# Side-chain replacements in a nanobody designed against a Lentilactobacillus DUF2642 protein

The surface this nanobody covers on its target, a DUF2642 domain-containing protein from Lentilactobacillus, consists mostly of β-strands, with smaller contributions from loops and helices. It presents nonpolar side chains alongside polar and charged ones. All structures and outcomes described here are computed predictions, and none has been measured in the laboratory.

Target sequence: MTMLTIATKEISNELMNAYKNKKLVRIQTGDGTLTGSVAAVNDDQAFIERPAKGVTVVKLGSIDHVQVLN

Starting nanobody sequence: EVQLVESGGGLVQPGGSLRLSCAASGFPSSNNYFIHWVRRAPGKGEELVARLFVASGNTYYADSVKGRFTISADISKNTAYLQMNSLRVEDTAVYYCARYEIPDLSGPLGDATAHWGQGTLVTVSS

Predicted starting complex, target first:
Amino acid sequence: MTMLTIATKEISNELMNAYKNKKLVRIQTGDGTLTGSVAAVNDDQAFIERPAKGVTVVKLGSIDHVQVLN
Amino acid sequence: EVQLVESGGGLVQPGGSLRLSCAASGFPSSNNYFIHWVRRAPGKGEELVARLFVASGNTYYADSVKGRFTISADISKNTAYLQMNSLRVEDTAVYYCARYEIPDLSGPLGDATAHWGQGTLVTVSS
Repeated sequence: MTMLTIATKEISNELMNAYKNKKLVRIQTGDGTLTGSVAAVNDDQAFIERPAKGVTVVKLGSIDHVQVLN
Repeated sequence: EVQLVESGGGLVQPGGSLRLSCAASGFPSSNNYFIHWVRRAPGKGEELVARLFVASGNTYYADSVKGRFTISADISKNTAYLQMNSLRVEDTAVYYCARYEIPDLSGPLGDATAHWGQGTLVTVSS
């Protein structure tokens, strides 16, 4: 319980930093990976934009790893 | 039946201003959506000009328009806007609005559903 909450908080902070610094991210989940820019982060979701593809919503608790690109 | 209608395009001289509108109808009452303004110029591909997440107010602007364009929304009128100041010939394009509705997720991720308007032509010329 606590370990999942801490991991999700760290992931949220990494995504917020990528949003503020205008960095691309590669996000890994159990269902696959996606790459894009962070458009927003709220308490339980991240919103990832891929140019000309639109917005993908990702549950923060479902993210295994975030790689900041650039 | 959902619908987006852009308006406010036209002919304007360099240095002028235009305000584009994107009127929405048939969408649920919510602020949990994105508005994109995308333009397509002759001989060029699509360019994301501005993005707004209505719930948070978070914005993005392309470097080519920063400081000149402002995206906004009036939730009570179901309308988004693009204020375009200090227009240049290079801003000549068809401008489209798109609204991305945030889905309820059954799995770890999912794509937002996009709805597009028909576009409005902006011509910047002497």

Residues are numbered sequentially along each chain, not by an antibody scheme. In the starting design, the binder's CDR1 and CDR2 lie against target A39, A40, F47 and E49, while CDR3 follows the target strand from G54 to K59.

## 1. Y100S

Binder Y100, in CDR3, rests against target G54 and V55. The serine mutant is predicted to bind far worse than the starting design and is set aside. The calculation finds no reliable placement for it on the target. The tyrosine ring probably covers the flat surface at the target glycine, which serine is too small to do.

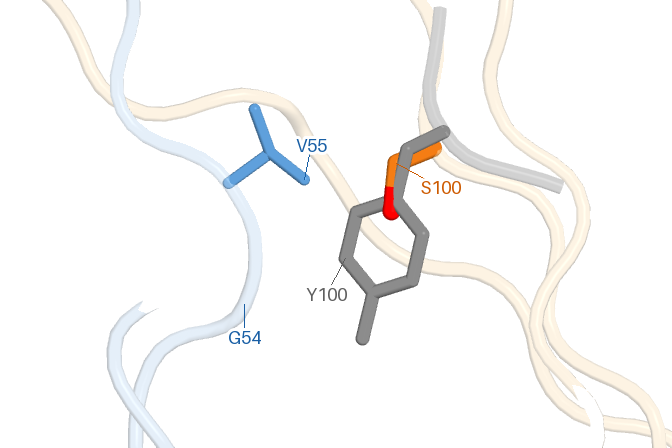
Y100S is shown with the old side chain in gray, the new one in orange, and target G54 and V55 in blue. The close-ups each come from a single predicted structure, whose polar contacts are dashed; the text counts only contacts that most of the models share.

## 2. L109W

Tryptophan replaces CDR3 residue L109, which touches target T56 and V58. The calculation strongly favors this mutant, and it becomes the best design so far. W109 keeps both contacts and also reaches target T29 and L34. The broad indole ring likely fills a patch that leucine covers only in part.

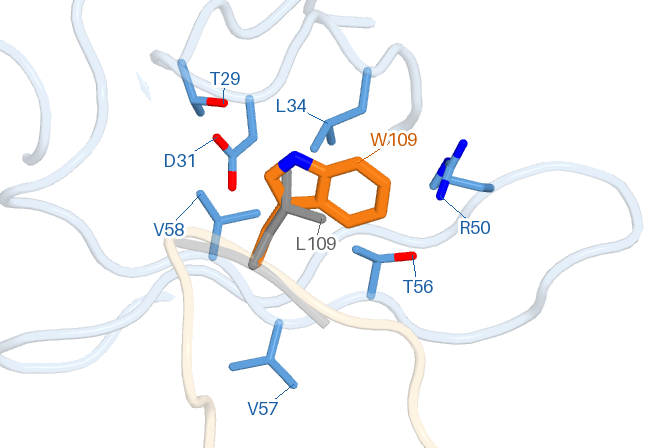
L109W is shown among target residues including T29, L34, T56 and V58.

## 3. W109Y

Binder W109, lying on target T29, L34, T56 and V58, is changed to tyrosine. Predicted binding is about the same, and tryptophan is retained. Tyrosine trades target T29 for D31 and keeps the other contacts, suggesting that either large aromatic ring can cover this patch.

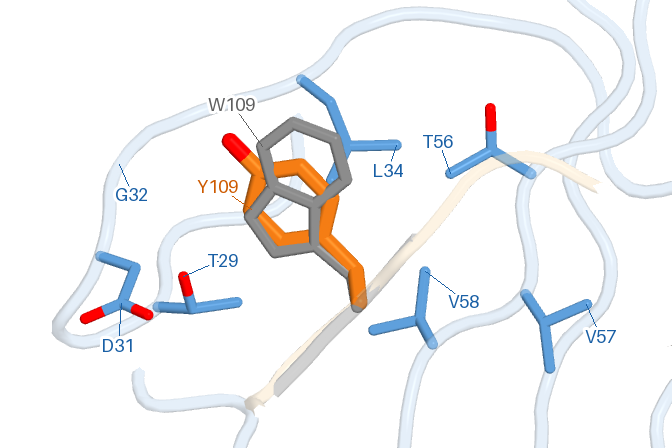
W109Y appears with nearby target residues including T29, D31, L34, T56 and V58.

## 4. P108L

In the best design so far, CDR3 residue P108 touches target D31 and S62 and forms a backbone hydrogen bond with target K59. The leucine mutant is predicted to bind worse, so proline stays. Leucine nevertheless preserves these contacts, reaches target G30 and adds a backbone hydrogen bond to target S62, while binder W109 gains a hydrogen bond to target T29. The contacts do not explain the decline; proline's rigid ring may help hold the loop in shape.

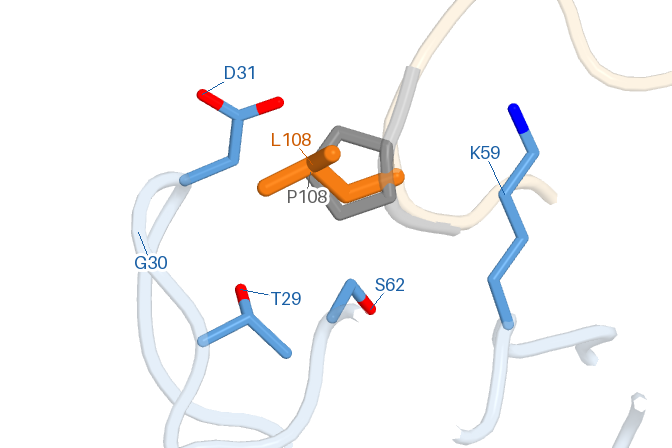
P108L is drawn beside target T29, G30, D31, K59 and S62.

## 5. R51N

Binder R51, in CDR2, lies against target A39 and E49 and forms a salt bridge with the latter. Its replacement by asparagine is strongly disfavored by the calculation and is dropped. N51 only grazes target E49. Binder P108 also loses target S62, and binder K66 is no longer near the like-charged target K22. Losing arginine's reach and charge probably outweighs any relief from that repulsion.

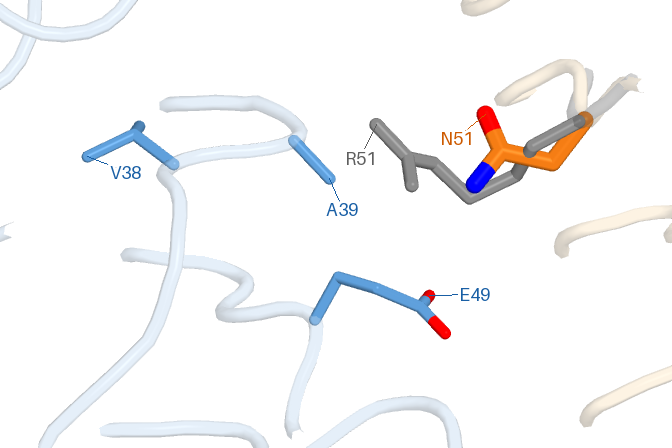
R51N is shown with target V38, A39 and E49.

## 6. D104N

Asparagine replaces CDR3 residue D104, which has no persistent contact with the target. Predicted binding is essentially unchanged, and aspartate remains. N104 makes no lasting contact either, so the charge here appears to matter little.

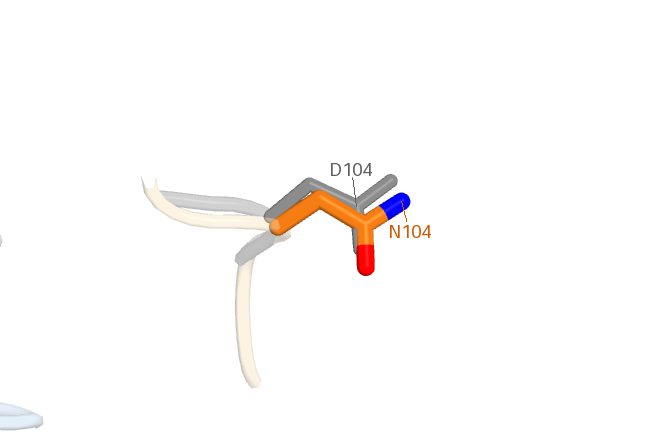
D104N is shown alone, with no target residue near enough to draw.

## 7. A112M

Binder A112, in CDR3, touches target V55 and pairs with it through a backbone hydrogen bond. The methionine mutant is predicted to bind worse and is not kept. It retains both interactions and extends to target F47 and V57, so lost contacts are not the explanation. The longer side chain may crowd a surface that binder I102 already occupies.

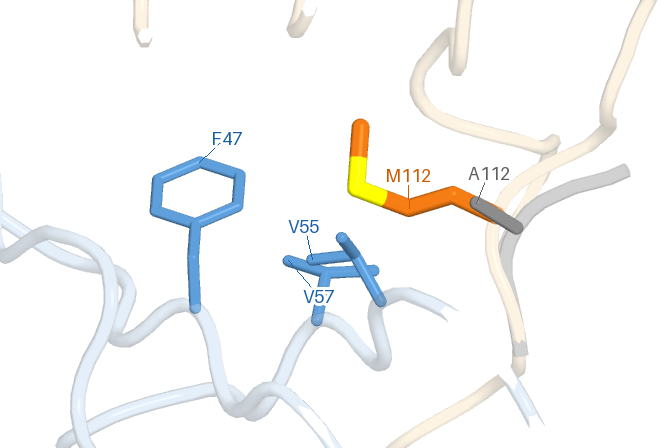
A112M appears next to target F47, V55 and V57.

## 8. D111T

In the best design so far, CDR3 residue D111 forms a salt bridge with target R50 and a hydrogen bond to target T56. With threonine here, the nanobody is predicted to bind far worse, and aspartate stays. T111 makes neither bond and merely brushes target K53, V55 and T56. Packing of binder R51 against target E49, and of binder P108 against target S62, is also lost. The short, branched side chain probably cannot place its hydroxyl where the carboxylate sat.

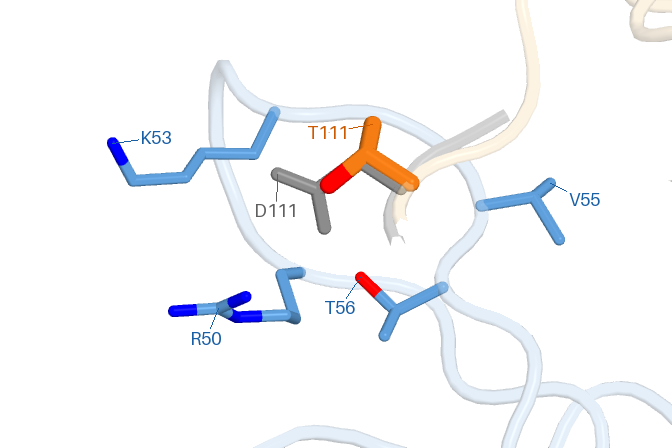
D111T is shown with target R50, K53, V55 and T56.

## 9. F53M

Methionine replaces CDR2 residue F53, which sits against target A40 and F47. The calculation strongly disfavors the mutant, and it is discarded. M53 touches only target F47. Nearby, binder F34 loses target A39, while target E49 loses a hydrogen bond from binder H36 and its packing with binder R51. The rigid phenyl ring may brace these neighbors in a way that a flexible chain cannot.

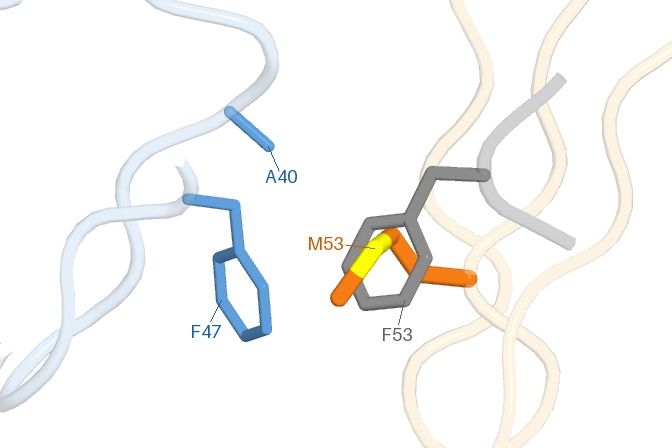
F53M is drawn with target A40 and F47.

## 10. D111N

Binder D111, the partner of target R50 and T56, is changed to asparagine. The calculation shows no clear preference, so aspartate is carried forward. N111 hydrogen-bonds to both target residues. Set beside the threonine result, this suggests that shape and hydrogen-bond geometry matter more here than negative charge.

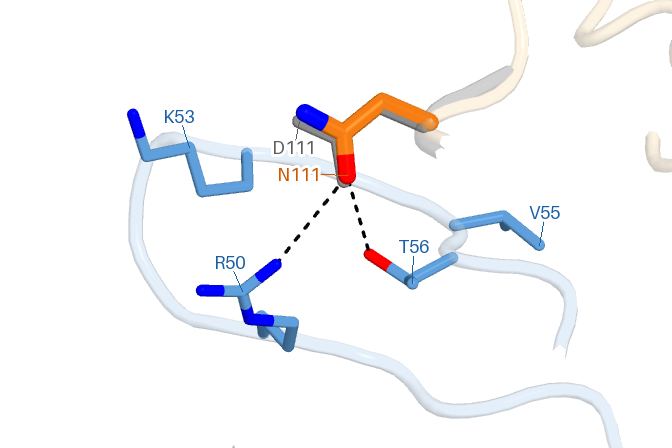
D111N appears alongside target R50, K53, V55 and T56.

## 11. G110Y

Tyrosine replaces CDR3 residue G110, whose backbone hydrogen-bonds to that of target V57. This mutant is predicted to bind far worse, and glycine is kept. No dependable bound arrangement emerges. A bulky ring may keep the two backbones apart, or the loop may need a conformation that glycine adopts more easily.

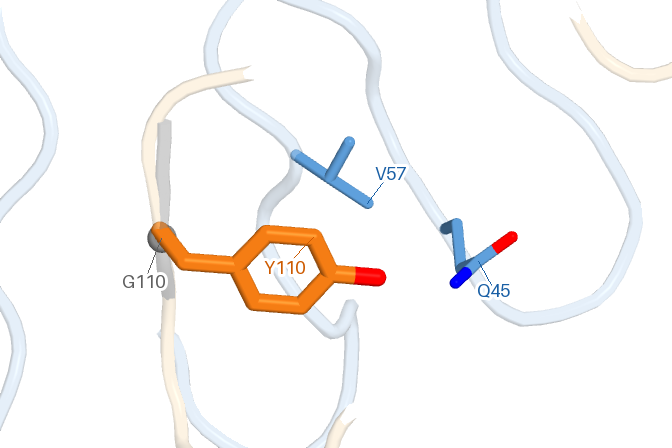
G110Y is shown near target Q45 and V57.

## 12. R51F

Binder R51, which touches target A39 and pairs with the charge of target E49, is changed to phenylalanine. The replacement is heavily disfavored by the calculation and is not adopted. The mutant's position on the target is too uncertain to assign contacts. Since neither a small amide nor a large ring substitutes for arginine, the site probably calls for a long, positively charged side chain.

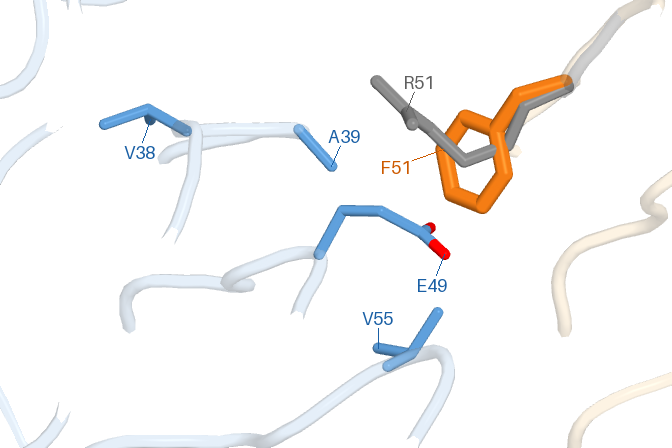
The R51F mutant is overlaid on the earlier design's pose, with target V38, A39, E49 and V55.

## 13. G107I

CDR3 residue G107 makes a backbone hydrogen bond to target K59. The isoleucine mutant is predicted to bind much worse, so glycine remains. I107 hardly meets K59, and binder L105 exchanges its packing on that residue for a backbone hydrogen bond. Binder W109 gains a hydrogen bond to target T29, but binder R51 and F53 lose packing against target E49 and A40, respectively. A branched side chain likely distorts the loop and shifts how the nanobody sits.

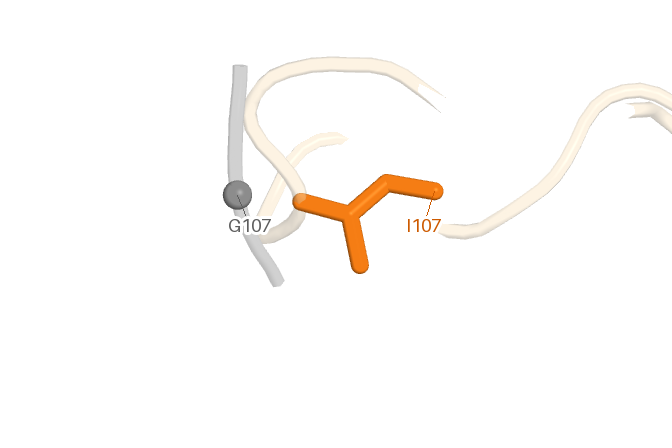
G107I is shown with no target residue close enough to include.

## 14. L105F

Phenylalanine replaces CDR3 residue L105, which lies against target V57 and K59. The calculation strongly disfavors this mutant, and leucine stays. F105 touches the same residues, binder S106 gains a backbone hydrogen bond to target K59, and binder W109 loses target T29. These modest changes do not account for so large an effect, though the stiff ring may fit the space poorly.

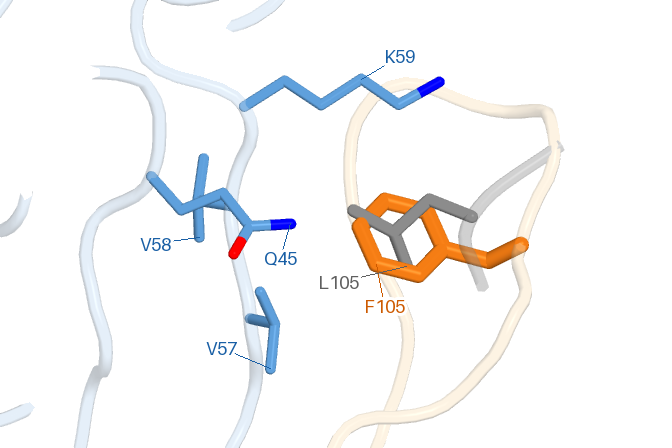
L105F is drawn with target Q45, V57, V58 and K59.

## 15. D111E

Binder D111, bonded to target R50 and T56, is lengthened to glutamate. The mutant is predicted to bind worse and is set aside. E111 forms salt bridges with target R50 and K53 and rests against K53, but has no hydrogen bond to target T56. Aspartate and asparagine make that bond while threonine and glutamate do not, suggesting that it is worth more than an added charge pair.

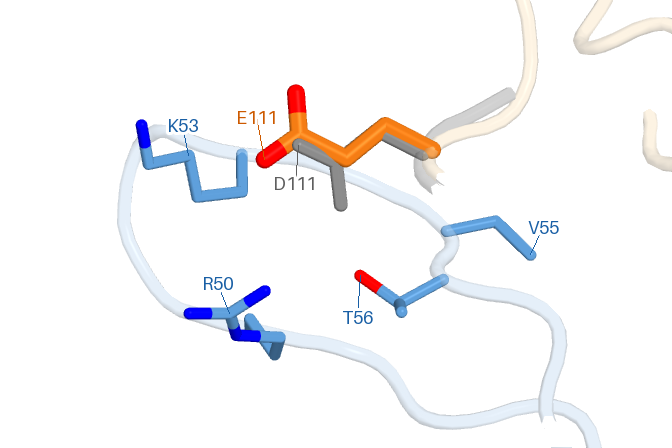
D111E is shown beside target R50, K53, V55 and T56.

## 16. S56Q

Glutamine replaces binder S56, a CDR2 residue with no persistent target contact. This mutant is predicted to bind better and becomes the best design so far. Q56 hydrogen-bonds to the backbone of target V41. The longer side chain probably spans a gap that serine cannot.

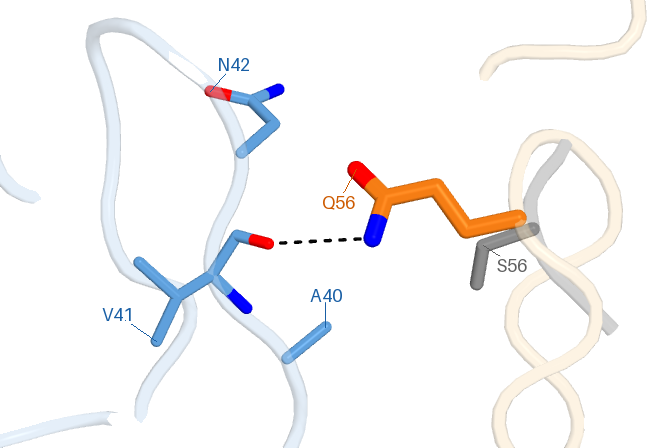
S56Q appears with target A40, V41 and N42.

## 17. F34V

Binder F34, in CDR1, contacts target A39, F47 and V55. The valine mutant is strongly disfavored by the calculation, and phenylalanine is retained. V34 makes no lasting contact with the target. Although binder F53 picks up target A39, binder H36 and Q56 lose their hydrogen bonds to the target, and binder R51 loses its packing against target E49. Valine seems too short to reach the nonpolar patch, and the gap may unsettle its neighbors.

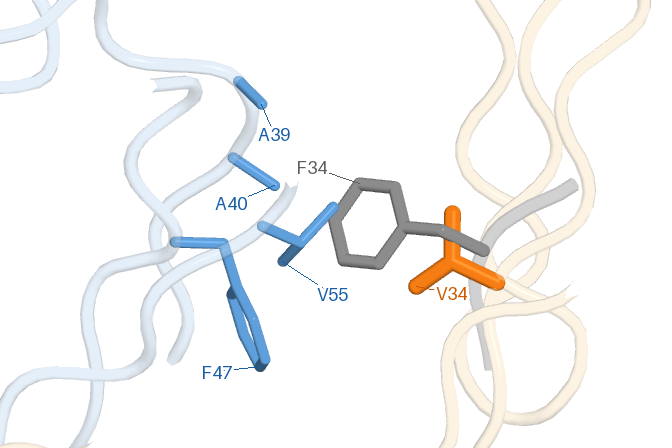
F34V is shown with target A39, A40, F47 and V55.

## The resulting design and what the target asks of a binder

The best design overall carries L109W and S56Q. It is predicted to bind far better than the starting design, and its interface is modelled with confidence.

Final nanobody sequence: EVQLVESGGGLVQPGGSLRLSCAASGFPSSNNYFIHWVRRAPGKGEELVARLFVAQGNTYYADSVKGRFTISADISKNTAYLQMNSLRVEDTAVYYCARYEIPDLSGPWGDATAHWGQGTLVTVSS

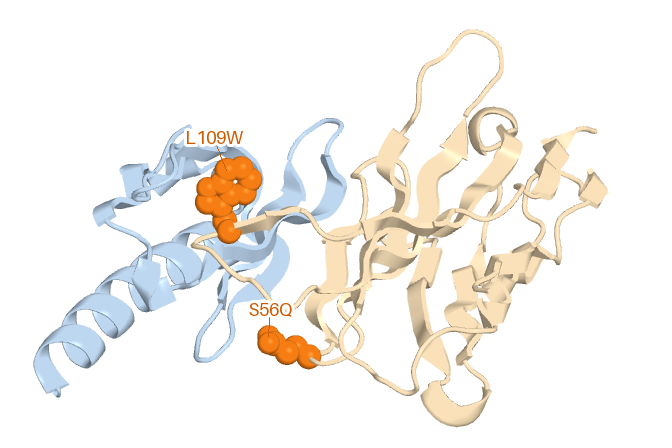
The whole final complex is shown with the target in pale blue, the binder in pale orange, and the side chains changed by L109W and S56Q as orange spheres.

The predictions favor aromatic side chains over the target's strands. Binder F34 and F53 cover the patch around target F47, binder Y100 covers target G54 and V55, and tryptophan or tyrosine at binder position 109 spans target L34, T56 and V58. The nonaromatic alternatives tested at these positions are all predicted to bind far worse.

The favored polar residues are those with the right reach: arginine at binder position 51 for target E49, glutamine at binder position 56 for the backbone of target V41, and aspartate or asparagine at binder position 111 for target R50 and T56 together. Binder position 104, which lacks a steady partner, accepts either aspartate or asparagine.

Along CDR3, the predictions favor keeping L105, G107, P108, G110 and A112, in the stretch whose backbone hydrogen-bonds to target V55, V57 and K59. They argue against added bulk at these binder positions, even where a larger residue touches more of the target.